How can a binder grip a surface where aromatic and aliphatic side chains lie among charges of both signs? Covering the oily groups is favorable, but burying an unpartnered charge is costly. Here a nanobody faces such a site on a DUF3168 domain-containing protein from Deinococcus.

Target: MPDPRGSGAAAVSIAQDLHDRLRAALPPQVPVLLPEQFNVPLDAAPLDVQGRPAVGKGERGLGLYLQQHPQGYVQVYDPQPIMTTSGMYDEHWATVDAIAATDAAADALLVLVRRTLGGTPRTGGRTKVTTPPRITREPGSVRISIQFSVRTAHPR

Starting nanobody: QVQLQESGGGLVQPGSSLRLSCAASGFTFDDSDMHWVRQAPGKGPEWVSIIRDGFGAKNYATSVKGRFSISRDNPSKTLYLQMNSLRPEDSAVYYCARSSFGLPPGLLIENADYRGQGTQVTVSS

A model of the two together, with the target as the first chain:
Amino acid sequence: MPDPRGSGAAAVSIAQDLHDRLRAALPPQVPVLLPEQFNVPLDAAPLDVQGRPAVGKGERGLGLYLQQHPQGYVQVYDPQPIMTTSGMYDEHWATVDAIAATDAAADALLVLVRRTLGGTPRTGGRTKVTTPPRITREPGSVRISIQFSVRTAHPR
Amino acid sequence: QVQLQESGGGLVQPGSSLRLSCAASGFTFDDSDMHWVRQAPGKGPEWVSIIRDGFGAKNYATSVKGRFSISRDNPSKTLYLQMNSLRPEDSAVYYCARSSFGLPPGLLIENADYRGQGTQVTVSS
């Protein structure tokens, strides 16, 4: 999707469109984070009985967030413009991370993300996986990064 | 040995622009995710932006989105933050930081192995 403010018809941003498609396709227990929510897992804190962030002790950050979300979560990044073909389309590259505590959970998310956003132009998909997944492993967490090409037509 | 050195800060008026630089050495810059984090006096650290290795994917905190732009130049091992339309609330010490995936922003500032000494940005009339 192009920038909704520049096209004339009301539309969501590319990041919001990717988020909305992923939200609709992924289990409700799996958070799908917009680009500006990048720090939400990093700021995770224990909650008191009223659901408010507890003051003081306890695990914080990504480890706790992954305990709270055992199926993992998905992070959307801001799209990068890479090409405009005059009178035809704009192309952006967008990155999505599937993040979980285990390889198995991360791989399960990867499958769903690729099914949701992976496509070919022949099947009418507006997004296409452009690179092999990149895996980063740390103690207690796995990140699988996937880049998509997002194409949007513009009027002639 | 990991070294990060921020520069480009200063005293400016509201609405001005500044470009921060961060010179990196002692690690494989091209394979590292890089961040800008800031800390104002009496406040906790605030994550500002990330730029990923490889693809160069970027994210910004809501408070700076649309005004700040992160970039990197891998040949020169330099990270940049272009700050436009500066506001008094942007006043802080700005740090560049490399991250291991999953480190919280506060840990990035408190561990000198992951950040530089910082550059002061002051926005006041």

All structures and outcomes here are computed predictions, untested by experiment. Numbering is sequential along each chain. Edited positions are the binder's, and the template is the best design so far.

## Trial 1

Problem: The edits are I to Y at framework position 50, F to D at CDR3 position 101, and P to Y at 105. The originals touch target F38, a patch including L62, I99 and E138, and L42, respectively. Is this neutral for binding?

Solution: No, it is predicted to be very detrimental, and no reliable pose emerges. One possible cause is replacing a ring with an acid near target E138.

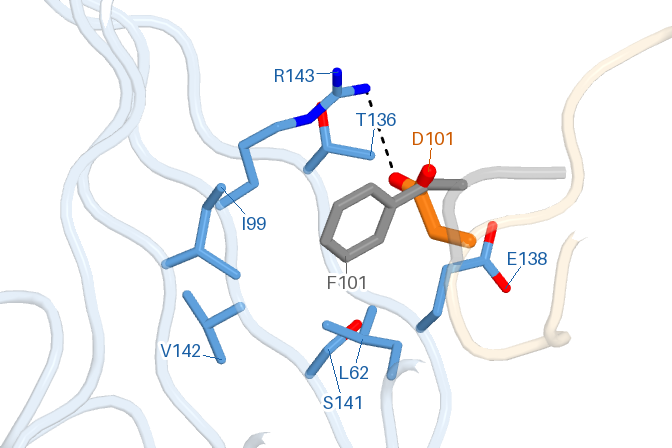
F to D at position 101 (old side chain gray, new orange), with target L62, I99 and E138 in blue. In every panel, a dashed line is a polar contact in that particular model; the text follows the consensus of the predictions, so the two can differ.

## Trial 2

Problem: The edit is R to T at CDR2 position 52. The arginine hydrogen-bonds to target Y77 and S145 and pairs with D97, but lies against R143. Is the variant a stronger or weaker candidate?

Solution: Stronger, by prediction, and it becomes the template. Threonine keeps only the packing against target Y77, while binder F55 gains target I146. Relief from like-charge repulsion may outweigh the lost bonds.

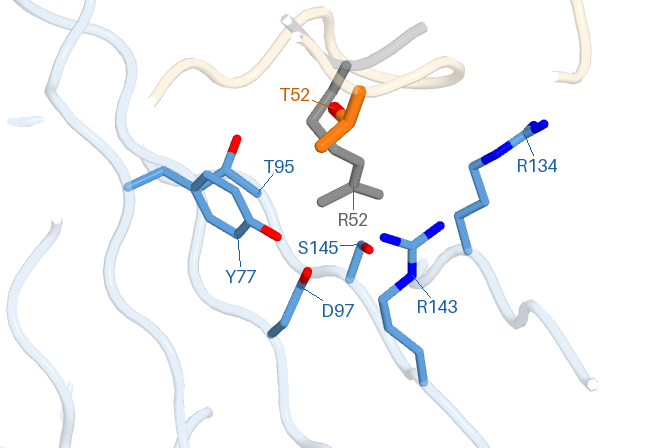
R to T at position 52, with target Y77, D97 and R143.

## Trial 3

Problem: The edits are I to K at position 50 and, in CDR2, A to F at 57 and N to I at 59. The originals cover target F38, Y77 and T95, and the asparagine hydrogen-bonds to target backbone. Does affinity fall?

Solution: Yes, predicted affinity falls sharply, leaving no trustworthy pose. Buried charge, crowding or lost hydrogen bonds could each contribute.

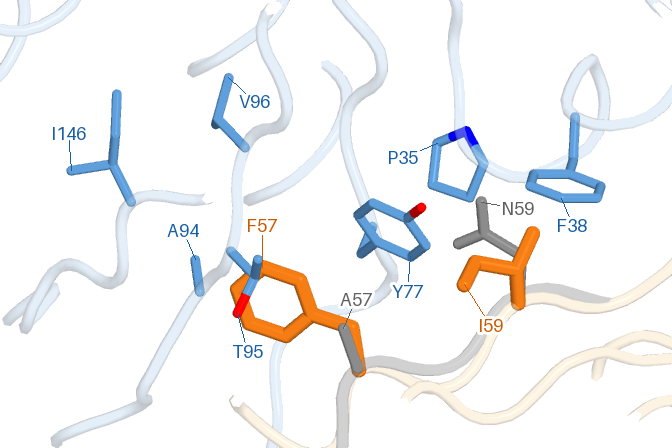
N to I at position 59 and A to F at 57, overlaid on the earlier pose, with target F38 and Y77.

## Trial 4

Problem: N to M at position 59 accompanies G to K at CDR3 position 102. The asparagine bonds to the backbone of target P35 and D78; the glycine grazes L42, G61 and L62. Is affinity lost or gained?

Solution: Much predicted affinity is lost, and the pose is uncertain. Methionine cannot reproduce those bonds, and lysine may not fit.

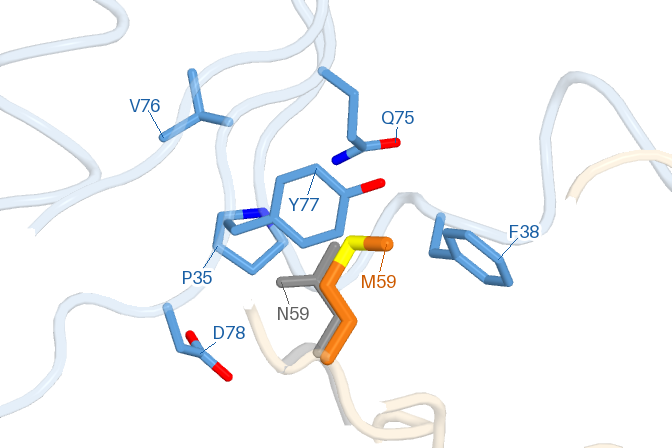
N to M at position 59, with target P35 and D78.

## Trial 5

Problem: D to A at CDR2 position 53 accompanies L to Y at CDR3 position 107. The aspartate pairs with target R134; the leucine has no lasting partner. Explain the effect on binding.

Solution: Predicted binding improves, giving a new template. Alanine only brushes target R134, tyrosine finds no steady contact, and binder G56 regains a backbone hydrogen bond to target Q80. The loop may settle better, but neither edit is isolated.

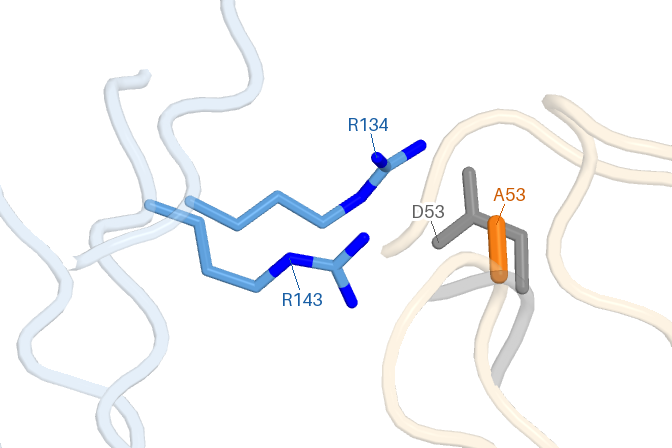
D to A at position 53, with target R134 and R143.

## Trial 6

Problem: The edits are A to D at position 53, F to G at CDR2 position 55, and S to H at CDR3 position 100. Alanine brushes target R134, phenylalanine covers T131, R134 and S145 to Q147, and serine bonds to E138. Would binding differ?

Solution: Yes, it is modelled as far weaker, without a dependable pose. Losing the ring's broad packing may contribute.

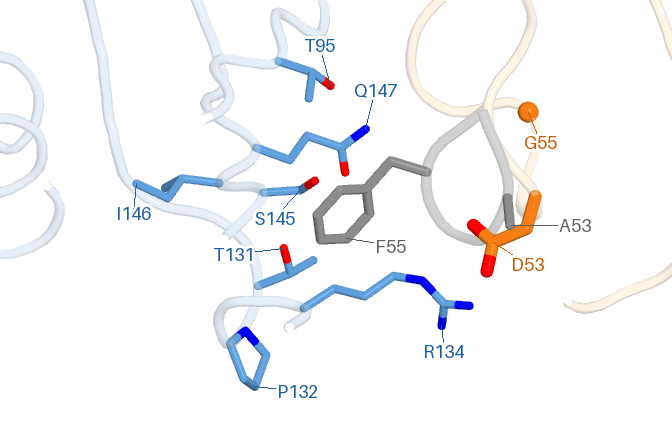
F to G at position 55 and A to D at 53, overlaid on the earlier pose, with target R134 and Q147.

## Trial 7

Problem: F to L at position 55 replaces the ring spanning target T131, R134 and S145 to Q147. Is this neutral?

Solution: Yes, roughly neutral in the prediction, so the template stays. Leucine packs only against target S145, suggesting that a smaller hydrophobe suffices.

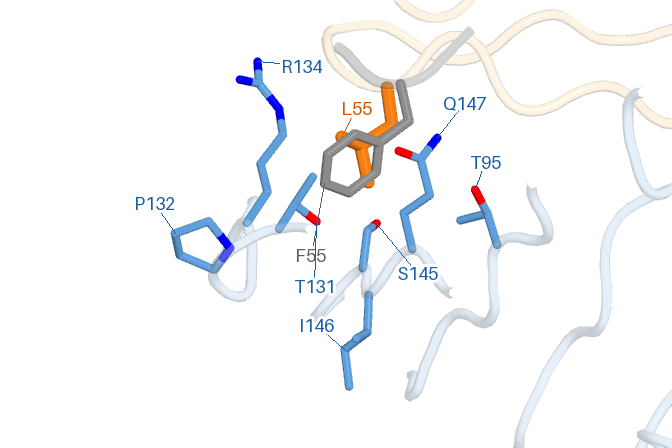
F to L at position 55, with target T131, S145 and Q147.

## Trial 8

Problem: F to L at position 55, on that same patch, joins G to R at CDR3 position 106, which lacks a steady contact. Is this candidate stronger or weaker?

Solution: Neither; it is computed as about equivalent and is not kept. Arginine pairs with target D43 and binder Y107 reaches target P53, but leucine again covers less.

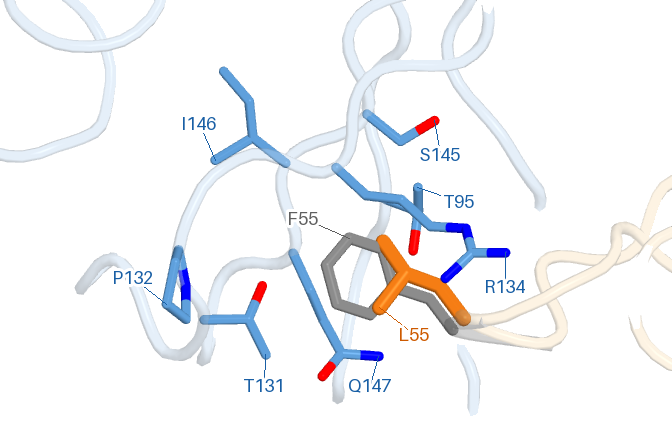
F to L at position 55, with target R134, S145 and I146.

## Trial 9

Problem: The edits are A to D at position 53, beside target R134; A to P at 57, against target Y77 and T95; and Y to L at 107, which lacks a partner. Do they reduce affinity?

Solution: Yes, predicted affinity drops greatly, although the R134 salt bridge returns and proline keeps alanine's contacts. Leucine skims target G58 and E59. Binder G56 loses its bond to target Q80, so reversing trial 5, adding proline, or both may distort CDR2.

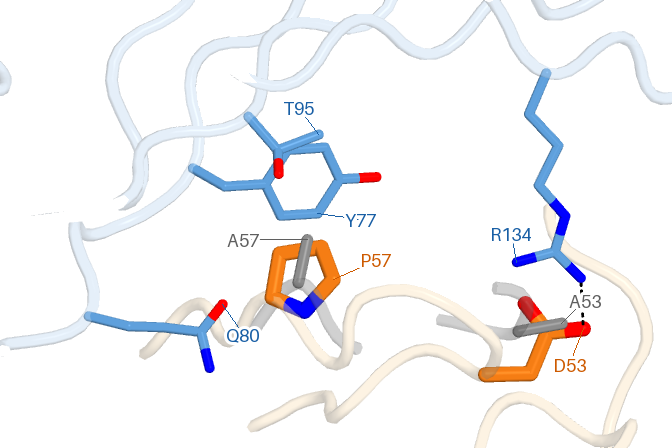
A to P at position 57 and A to D at 53, with target Y77, Q80 and R134.

## Trial 10

Problem: The edits are T to E at position 52, K to N at CDR2 position 58, and F to Q at 101. The originals meet target Y77, D78 and Q80, and the L62 patch, respectively. Is affinity lost or gained?

Solution: The predicted loss is large, with no credible pose. Polar replacements for the packing at 52 and 101 are plausible causes.

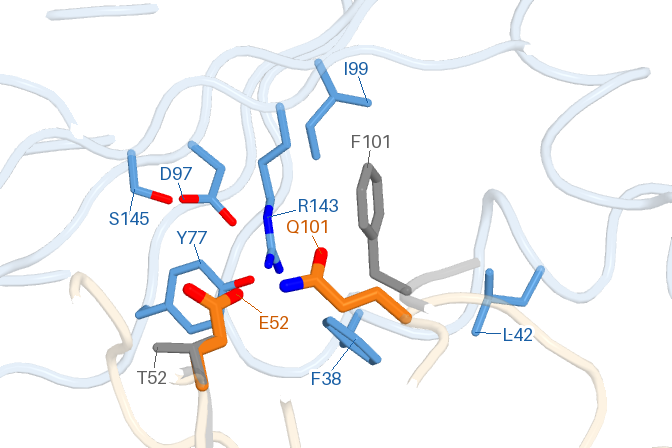
F to Q at position 101 and T to E at 52, overlaid on the earlier pose, with target Y77 and I99.

## Trial 11

Problem: E to R at CDR3 position 110 reverses a charge that has no steady target partner. Explain what this does to binding.

Solution: Predicted binding is essentially unchanged, and the template stands. Arginine bonds to the backbone of target G51, perhaps merely replacing water.

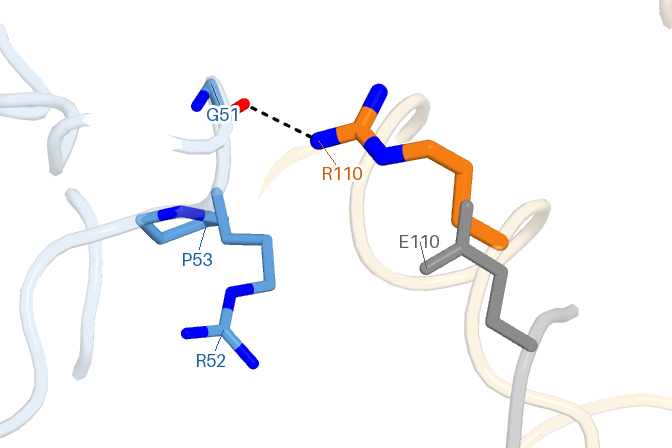
E to R at position 110, with target G51.

## Trial 12

Problem: G to R at position 106, where glycine holds no contact, now comes alone. Would binding differ?

Solution: No, hardly at all in the model, so glycine stays. Arginine only grazes target D43 and A45, probably too loosely to matter.

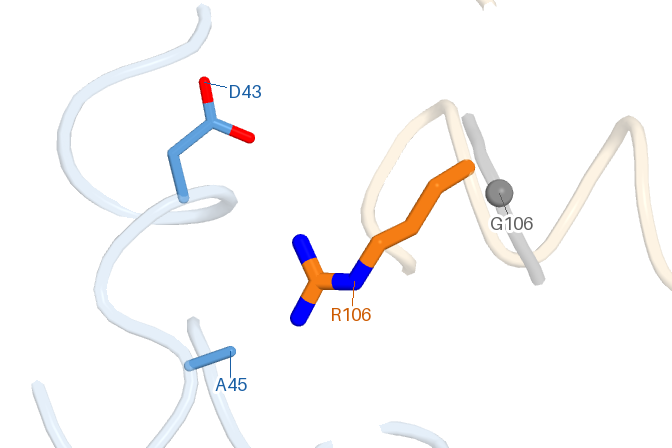
G to R at position 106, with target D43 and A45.

## Trial 13

Problem: S to K at position 100 replaces a serine hydrogen-bonded to target E138. Is this neutral?

Solution: Yes, about neutral by prediction, and serine remains. Lysine makes no lasting contact, suggesting that the bond contributes little.

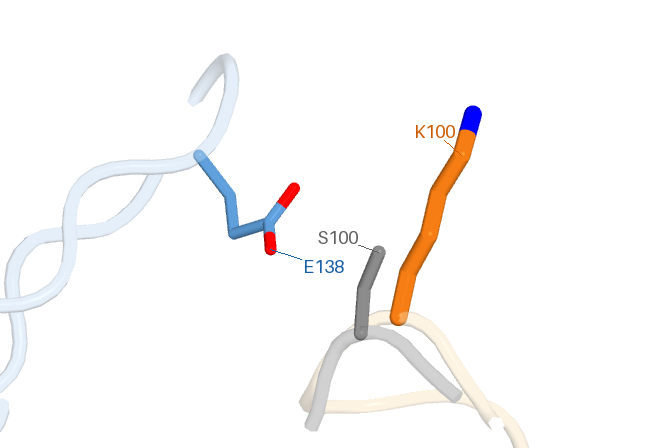
S to K at position 100, with target E138.

## Trial 14

Problem: The CDR3 edits are L to F at position 103, G to R at 106, and E to R at 110. Leucine brushes target L42; the others lack steady partners. Is this candidate stronger or weaker?

Solution: Stronger, as modelled, and it becomes the template. Phenylalanine rests on target R52 and P53, binder R106 pairs with target D43, and binder R110 skims target L47 and G51. Binder P105 and Y107 gain target L42 and L47. Each arginine is neutral alone, so the ring or the combination may be responsible.

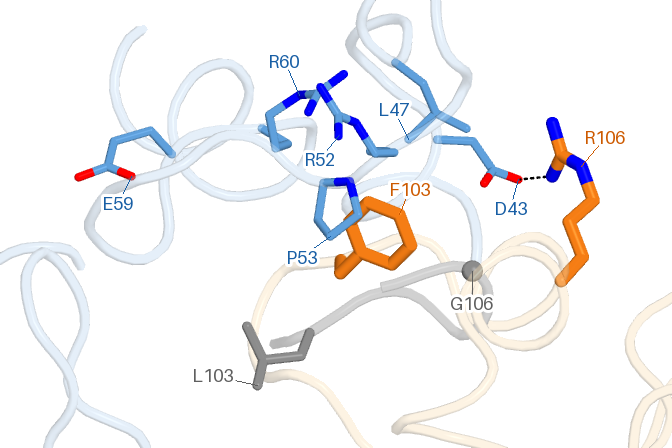
L to F at position 103 and G to R at 106, with target D43, R52 and P53.

## Trial 15

Problem: S to K at position 100, now without a steady contact, accompanies P to I at CDR3 position 104, against target L42. Does affinity fall?

Solution: No, predicted affinity holds about steady, and neither edit is kept. Lysine meets target E138 and isoleucine adds P53, but binder F101 and F103 lose those respective partners, apparently an even trade.

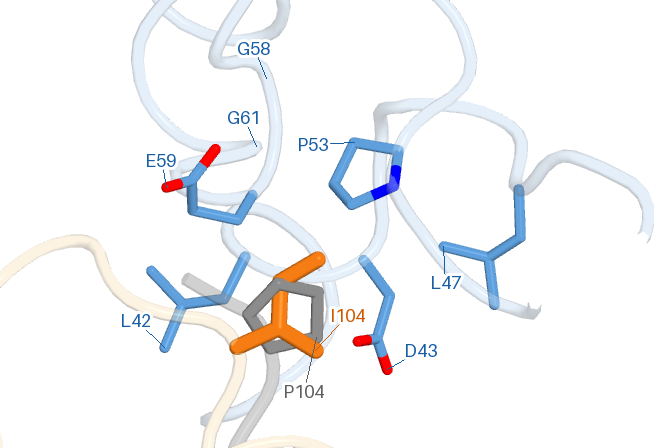
P to I at position 104, with target L42 and P53.

## What the target wants

The best design comes from trial 14 and is predicted to bind far better than the start. It carries T52, A53, F103, R106, Y107 and R110.

Final nanobody: QVQLQESGGGLVQPGSSLRLSCAASGFTFDDSDMHWVRQAPGKGPEWVSIITAGFGAKNYATSVKGRFSISRDNPSKTLYLQMNSLRPEDSAVYYCARSSFGFPPRYLIRNADYRGQGTQVTVSS

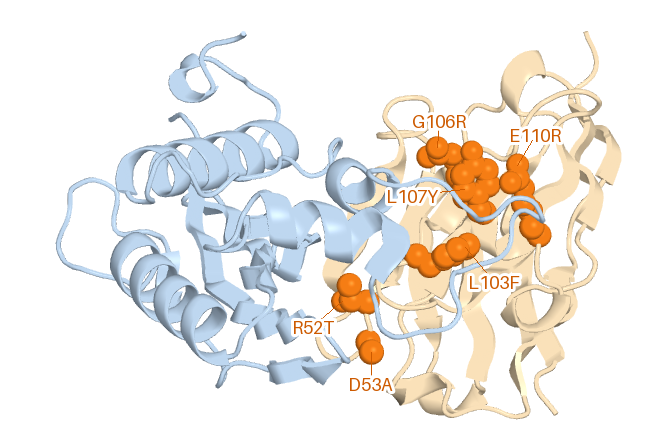
The final complex, with target pale blue, binder pale orange and changed side chains as orange spheres.

The predictions favor keeping binder H35, W47 and I50 around target F38, and binder D33 paired with target R143. In CDR2 they favor small, uncharged residues at 52, 53 and 57, a hydrophobe at 55, and asparagine at 59 to bond with target backbone. In CDR3 they favor rings at 101, 103 and 107 alongside arginine at 106, although this evidence comes from combined edits.

They argue against arginine at 52, beside target R143, and, less specifically, against edit sets that disturb 50, 57, 59 or 101. An added salt bridge or hydrogen bond alone does not assure better predicted binding.